Designing an antibody against a GNAT family N-acetyltransferase

Target, a GNAT family N-acetyltransferase from Cyanobacteriota: MNNVIIKIVDFPEDFAAIKAIRITVFQEEQGVDPALEFDGKDEISQHLIAYLNQQAVGTARIRYLDNKTAKLERLAVLSTARGKGIGQQIMEKALEIIACKNIQEVVIHSQEYIKDLYEKLGFVQEGEIFIEADISHVRMKKKL

Starting antibody Fv, each chain numbered sequentially: VH: QITLKESGPTLVKPTQTLTLTCTFSGFSSKHQGRDISWIRQPPGKALEWLASIFSKNIKTYNPSLKSRLTVTKDTSKNQVVLTMTNMDPVDTATYYCARLQKEALLYWGQGTLVTVSS VL: DIQMTQSPSSLSTSVGDRVTITCRASQDIIDEVAWYQQKPGKAPKLLIYDASSRFSGVASRFSGSGSGTDFTFTISSLQPEDVATYFCQQAIDDIITFGQGTKLEIK

Here is the predicted structure of the unmutated complex.
């Protein structure tokens, strides 16, 4: 049975591993400009890191925009670990953490093909489909 | 270093069709064919977005100008082409192409002034 | 279309002063606003994206803040080379709109 462990970490804990995952997924696979990838907000954000059999394979970032709204972003899972529900587990853990705070809504940019996953988690689509990194996305919000 | 350059006529008569070409270079193989937007600016006025074309040839247009605009891409030439029909003196502007990523325009061409004279 | 209402339309101030420019979106755009500097005769240059992130190579005196509908761009200490027009921008649903611009001059 695969062992998945998801940790909440503060910068700079585990950030070397987080950075490596994000470079692989966003910059190497998706072609995101490095100038946009590391935007100066990592130092003030909460981070999740997922381990599969003791290897770092996934991450996401929680950013609190104000006292009422959190943005869940930078969700990345290495290709070798995809299709195992790890992305969902990261998002579920992030929502648990946010729910313990005085936050009224969570916002994400969801890839369109996995929109149904976020709908099951209580997110609702806002606005139209948009393109980022050659993949269709939608903006979604969840009220807490 | 990523560069973009607009080329095409600088003078167009009313009713004619404007064709502008954006040539881009300096993109890595992972960046080739990435999203390009066209923006114009009449002298002394605000910026106005015209169209975007995405790497999978999806296109978006300013709704108020959509009937006059066509954007196409030739990735083999690293070019994006904007066509705007039925030009009018009010369309006199500097026309820019820019690299779109994450809802921002990261890198801009130098622009080309197109004058529509009656 | 989401309207971006920018103010003031022009501003004249002194070297070393703090400059504040505001932009209001007609509907919630979360933090998805960008700020541009345009010097006379030149193309715009991206300064700030996602409301508060400085683009590569942008001086630390430039900053941005805000979320929802109300956004602020600040120059902490105006320098002579900052004379320019400044624009805010949003791109929700791949439809791009700009503020009308703020022309900044030095007294």

All structures and binding changes here are computed predictions, not measurements.

1. Problem: What do heavy Leu106Phe (CDR-H3), light Asp28Thr (CDR-L1) and light Ser53Arg (CDR-L2) do to the starting design? Solution: Predicted binding is greatly reduced, and the start remains the working design. The variant cannot be placed reliably, so only the old contacts offer clues. Heavy Leu106 rests against target Asp33 and Leu36, light Asp28 pairs with target Lys141, and light Ser53 hydrogen-bonds to target Asp39 and Lys41. Added bulk or the lost charge pair may be responsible.

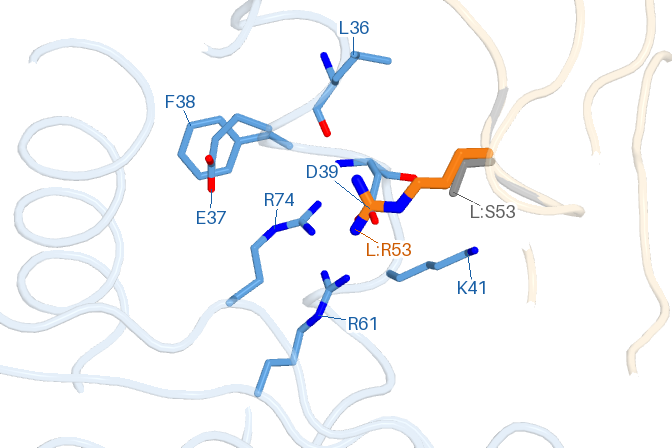
Light Ser53Arg overlaid on the earlier pose near target Asp39 and Lys41, with the old side chain gray, the new one orange and target residues blue. Only one of the repeated predictions is pictured each time, with dashes for its possible hydrogen bonds; some don't hold up in repeat predictions, and the text doesn't count them.

2. Problem: How do heavy Gln101Lys and Lys102Asn (CDR-H3) fare with light Tyr49Met (framework)? Solution: The variant scores far below the working design, with no dependable structure. Heavy Gln101 and light Tyr49 ordinarily hydrogen-bond to the target backbone between Gly31 and Leu36, while heavy Lys102 pairs with target Glu132. Methionine lacks the hydroxyl and asparagine the charge, which probably contributes.

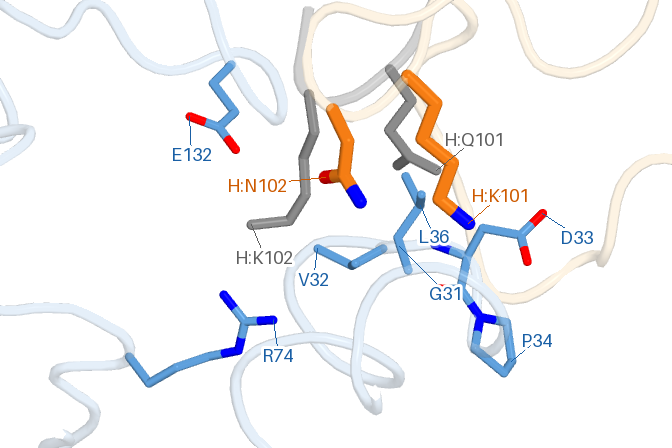
Heavy Gln101Lys and Lys102Asn overlaid on the earlier pose near target Gly31, Asp33 and Glu132.

3. Problem: What follows from heavy Arg34Asn (CDR-H1), heavy Ile58Pro (CDR-H2) and light Asp94Asn (CDR-L3)? Solution: Predicted binding is improved, and this becomes the working design. Heavy position 34 has no stable contact before or after, and heavy Pro58 gives up contact with target Ile131. Light Asn94, like the aspartate, touches target Phe130 and bonds to the Ile131 backbone. Light Glu32 gains a salt bridge to target Lys71, but the contacts do not clearly explain the improvement.

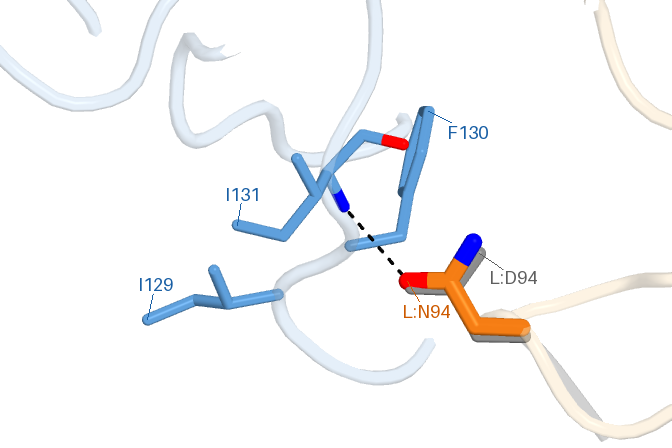
Light Asp94Asn beside target Phe130 and Ile131.

4. Problem: Where do heavy Gln32Arg (CDR-H1), light Asp31Leu (CDR-L1) and light Ser52Glu (CDR-L2) lead? Solution: The variant scores far below the working design, and its placement is uncertain. Heavy Gln32 only grazes target Asp134, and light Ser52 hydrogen-bonds to target Lys41. Light Asp31 forms salt bridges with target Arg63 and Lys71, a basic patch that leucine probably suits poorly.

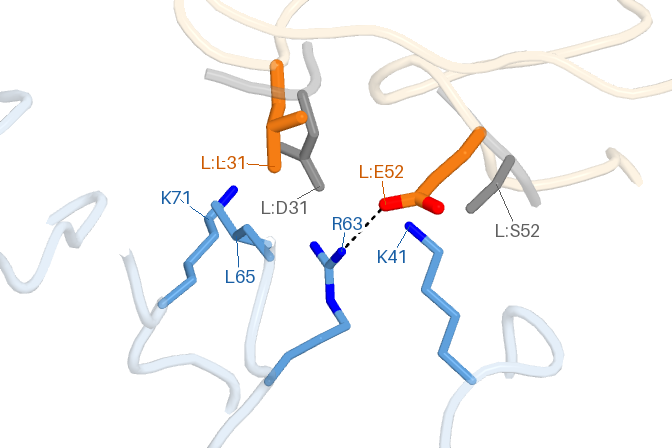
Light Asp31Leu and Ser52Glu near target Lys41, Arg63 and Lys71.

5. Problem: What happens with heavy Gly33Ala (CDR-H1), light Glu32Ala (CDR-L1) and light Ser53Asn? Solution: Predicted binding is sharply reduced, and no trustworthy complex emerges. Alanine cannot reproduce light Glu32's salt bridges to target Lys71 and Arg139 or its hydrogen bond to His109. The other mutations enlarge small residues, heavy Gly33 near target Gln30 and light Ser53 against target Asp39, so crowding is also possible.

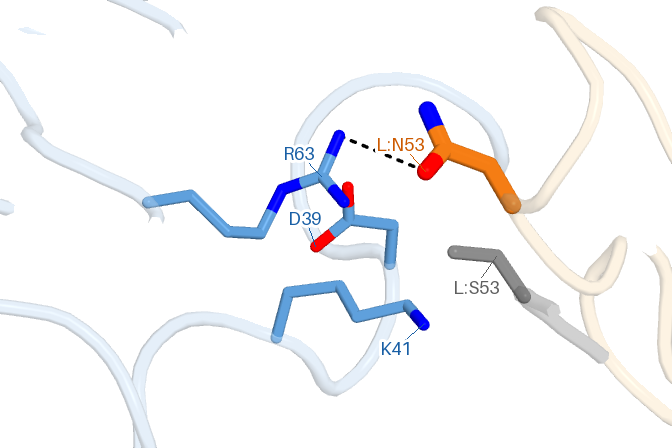
Light Ser53Asn beside target Asp39, Lys41 and Arg63.

6. Problem: How does a variant with heavy Ser55Asn (CDR-H2), light Asp31Tyr and light Asp50Asn (CDR-L2) compare? Solution: It scores far below the working design, with an unresolved binding mode. Neutralizing light Asp50 might ease repulsion from target Asp39. However, light Asp31's charge is again removed from the basic patch, and heavy Ser55's hydrogen bond to target Asp134 may be disturbed.

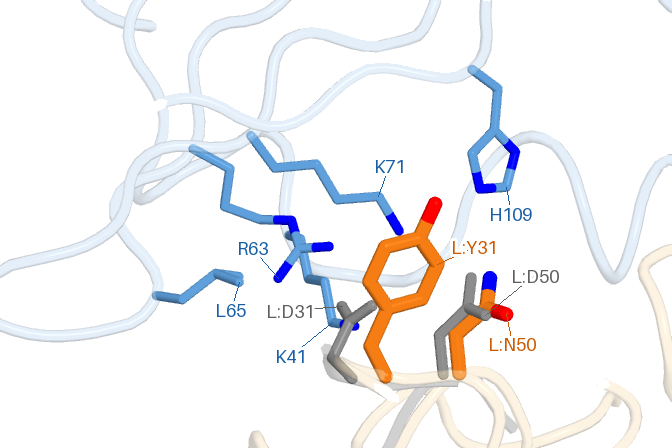
Light Asp31Tyr and Asp50Asn overlaid on the earlier pose near target Lys41, Arg63 and Lys71.

7. Problem: What comes of heavy Tyr107Ala (CDR-H3) with light Asp28Gly and Asp31Ser? Solution: Predicted binding is greatly reduced, without a reliable structure. The mutations remove heavy Tyr107's hydrogen bond to target Asp33 and the light-chain acids facing target Lys141, Arg63 and Lys71. Aliphatic, aromatic and small polar replacements of light Asp31 all accompany large drops, suggesting that its charge matters, though none is tested alone.

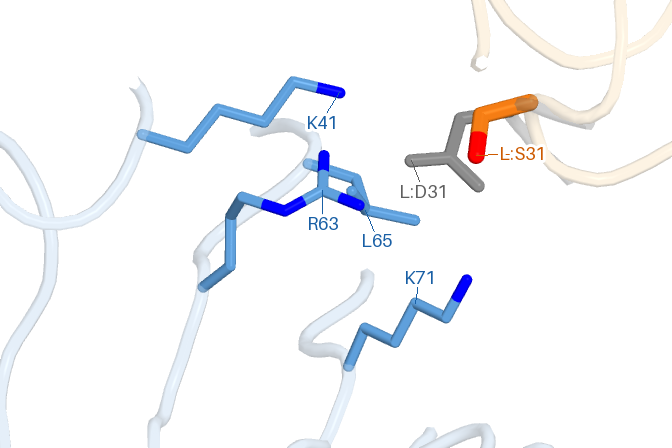
Light Asp31Ser near target Lys41, Arg63 and Lys71.

8. Problem: What is the effect of heavy His31Lys (CDR-H1), light Ser52Asp and light Asp93Asn (CDR-L3)? Solution: The variant scores below the working design. Heavy position 31 stays peripheral, and light Asp52 loses the serine's hydrogen bond to target Lys41. Light Asn93 still bonds to the backbone of target Glu128 but cannot form the salt bridge to Arg139. Light Glu32's bridge to target Lys71 and light Ser53's packing against target Asp39 also disappear, so no single loss can be blamed.

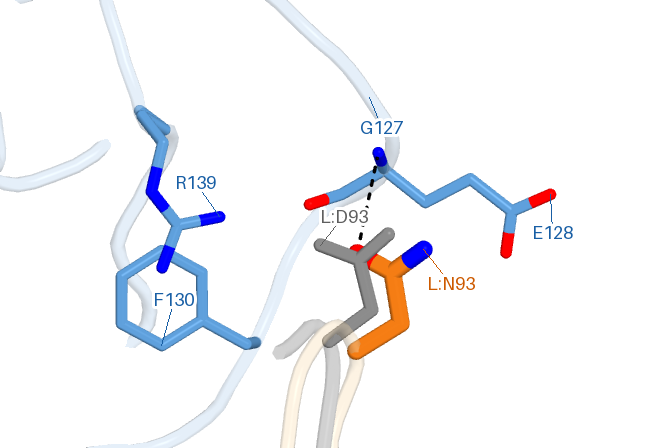
Light Asp93Asn beside target Gly127, Glu128 and Arg139.

9. Problem: How do light Asp28Tyr, Glu32Arg and Ile92Val (the last in CDR-L3) fare together? Solution: Predicted binding is steeply reduced, and the complex is uncertain. In the working design, light Glu32 pairs with target Lys71 and Arg139, and light Ile92 leans on that same arginine. Reversing the charge here plausibly causes repulsion, while light Tyr28 forfeits the salt bridge to target Lys141.

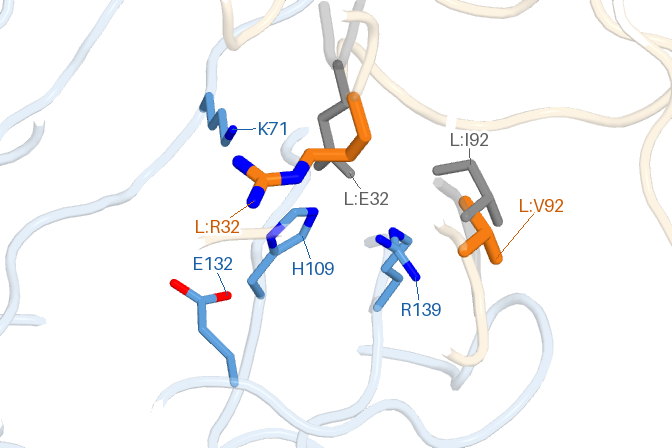
Light Glu32Arg and Ile92Val near target Lys71, His109 and Arg139.

10. Problem: What about heavy Phe54Trp and Thr60Val (CDR-H2) with heavy Glu103Gln (CDR-H3)? Solution: Predicted binding is essentially unchanged, and the working design stays. Heavy Trp54 keeps an aromatic ring against target Ile131 and adds a hydrogen bond to its backbone, while heavy position 60 makes no lasting contact. Heavy Gln103 escapes repulsion from target Glu132 but loses the salt bridge to Arg139. Light Glu32 and Asp93 also lose polar contacts, so gains and losses may cancel.

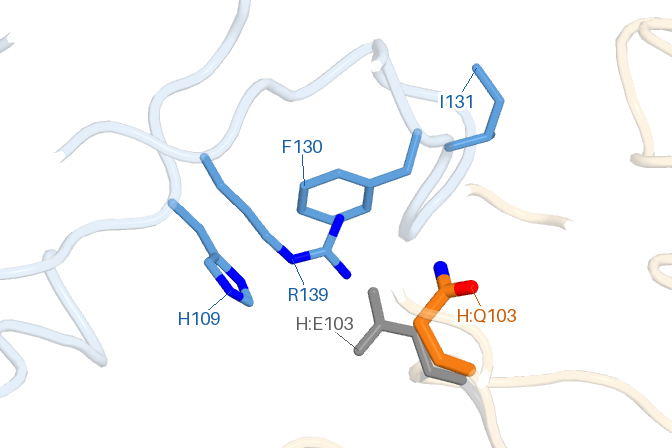
Heavy Glu103Gln near target Phe130, Ile131 and Arg139.

11. Problem: Where do light Ser53Trp and Phe55Leu (CDR-L2) with light Ile92Val leave the design? Solution: The variant scores far below the working design and has no convincing placement. Tryptophan may not fit where light Ser53 bonds to target Asp39 and Lys41. The smaller side chains could also loosen the packing that light Phe55 supplies at target Ala35 and Leu36, and light Ile92 at target Arg139.

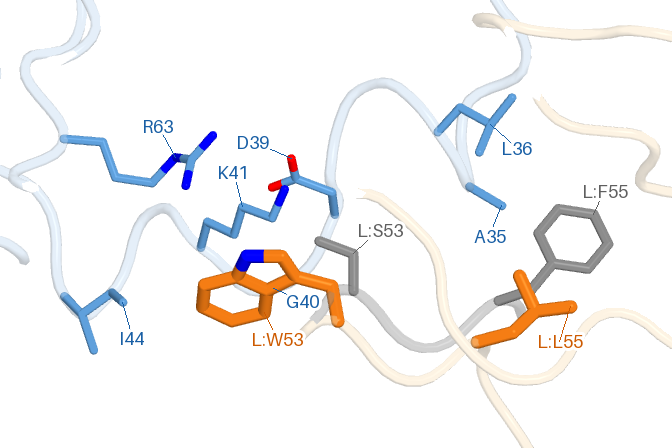
Light Ser53Trp and Phe55Leu near target Ala35, Leu36, Asp39 and Lys41.

12. Problem: What results from heavy His31Leu with light Asp93Tyr and Ile95Arg (CDR-L3)? Solution: The variant scores above the working design and replaces it. Light Arg95 forms a salt bridge with target Glu128, where isoleucine has no stable contact. Light Tyr93 still lies against target Gly127 and Glu128, and light Asn94 adds packing against target Ile131, while heavy Leu31 is disengaged. The new charge pair is a plausible contributor, and light Asp93's bridge to target Arg139 appears dispensable here.

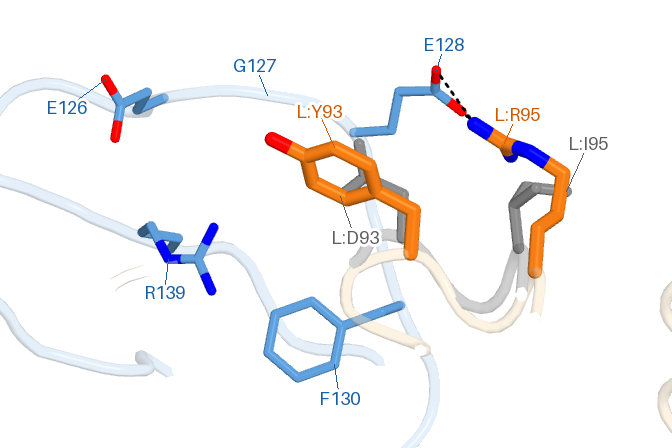
Light Asp93Tyr and Ile95Arg near target Gly127, Glu128 and Arg139.

13. Problem: How does the design respond to heavy Ser55Lys, heavy Lys102His and light Asp31Tyr? Solution: Predicted binding is greatly reduced, leaving no dependable structure. Light Asp31 now pairs with target Lys41 as well as Arg63 and Lys71, so its loss is again a likely cause. Heavy Ser55's bonding to target Asp134 and heavy Lys102's packing against target Val32 and Leu36 may suffer too.

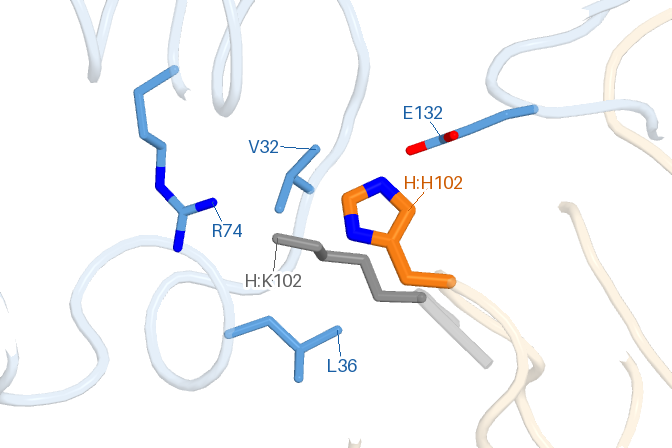
Heavy Lys102His near target Val32, Leu36, Arg74 and Glu132.

14. Problem: What do heavy Gln32Pro, heavy Phe54Trp and light Ile30Val (CDR-L1) do together? Solution: Predicted binding is improved, and all three enter the working design. Heavy Pro32 gains contact with target Gln30, and heavy Trp54 keeps the contact with target Ile131. The shorter light Val30 withdraws from target Val107 and Arg139, and that arginine gains a salt bridge with heavy Glu103 and a hydrogen bond with light Ile92's backbone. The proline's packing or these polar contacts may explain the gain.

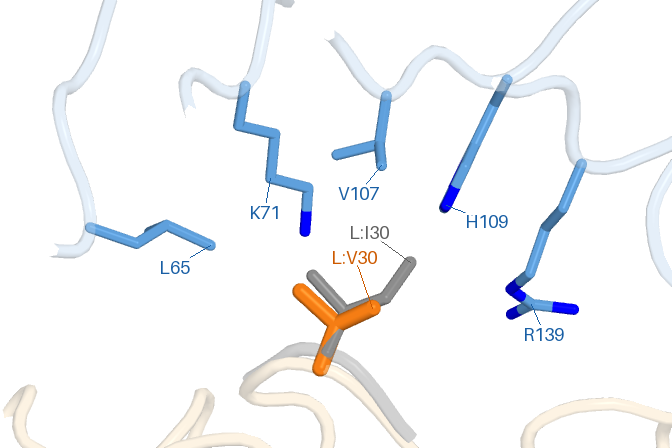
Light Ile30Val near target Leu65, Val107 and Arg139.

15. Problem: What happens with heavy Gly33Ala, heavy Pro58Ile and light Asn94Ser? Solution: The variant scores far below the working design. Heavy position 58 touches target Ile131 with either side chain. Light Ser94 keeps the bond to target Ile131's backbone but loses packing against Phe130 and Ile131. Salt bridges from heavy Arg99 to target Asp33 and heavy Glu103 to target Arg139 vanish, although light Glu32 regains target Lys71. Heavy Ala33 makes no stable contact, yet both variants carrying it fall sharply, so loop shape may depend on glycine.

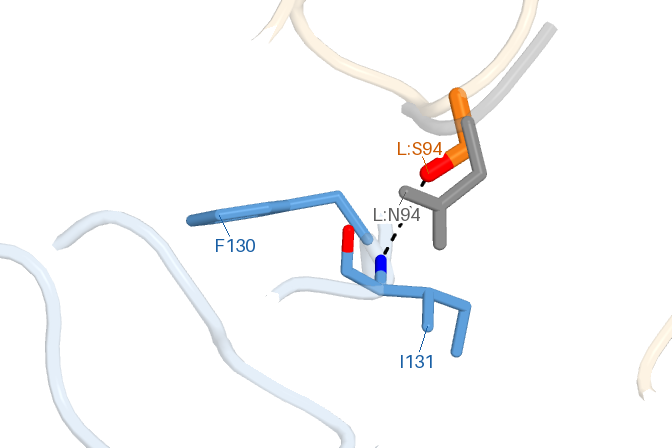
Light Asn94Ser beside target Phe130 and Ile131.

The best design is variant 14, whose predicted binding is far above the start's. It carries heavy His31Leu, Gln32Pro, Arg34Asn, Phe54Trp and Ile58Pro, and light Ile30Val, Asp93Tyr, Asp94Asn and Ile95Arg.

Final sequence: VH: QITLKESGPTLVKPTQTLTLTCTFSGFSSKLPGNDISWIRQPPGKALEWLASIWSKNPKTYNPSLKSRLTVTKDTSKNQVVLTMTNMDPVDTATYYCARLQKEALLYWGQGTLVTVSS VL: DIQMTQSPSSLSTSVGDRVTITCRASQDIVDEVAWYQQKPGKAPKLLIYDASSRFSGVASRFSGSGSGTDFTFTISSLQPEDVATYFCQQAIYNRITFGQGTKLEIK

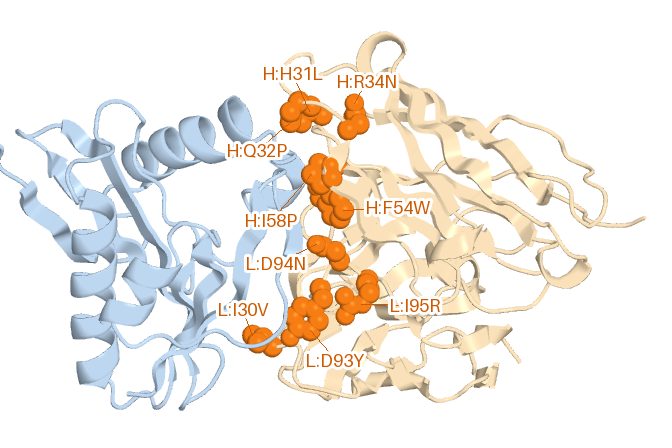
The final complex, with the target pale blue, the antibody pale orange and side chains that differ from the start as orange spheres.

The predictions favor acids at light 31 and 32, facing target Lys41, Arg63, Lys71 and Arg139, and arginine at light 95 opposite target Glu128. Around target Gly31 to Leu36, they favor hydrophobic packing from light Tyr49, light Phe55 and heavy Leu106, supported by polar contacts from heavy Arg99 and Gln101. Target Phe130 and Ile131 suit an aromatic ring at heavy 54 and asparagine at light 94, with heavy Lys102 pairing with target Glu132 nearby. The predictions disfavor removing or reversing the charges at light 31 and 32, and enlarging light Ser53 or heavy Gly33. Because every variant combines mutations, each preference remains an inference.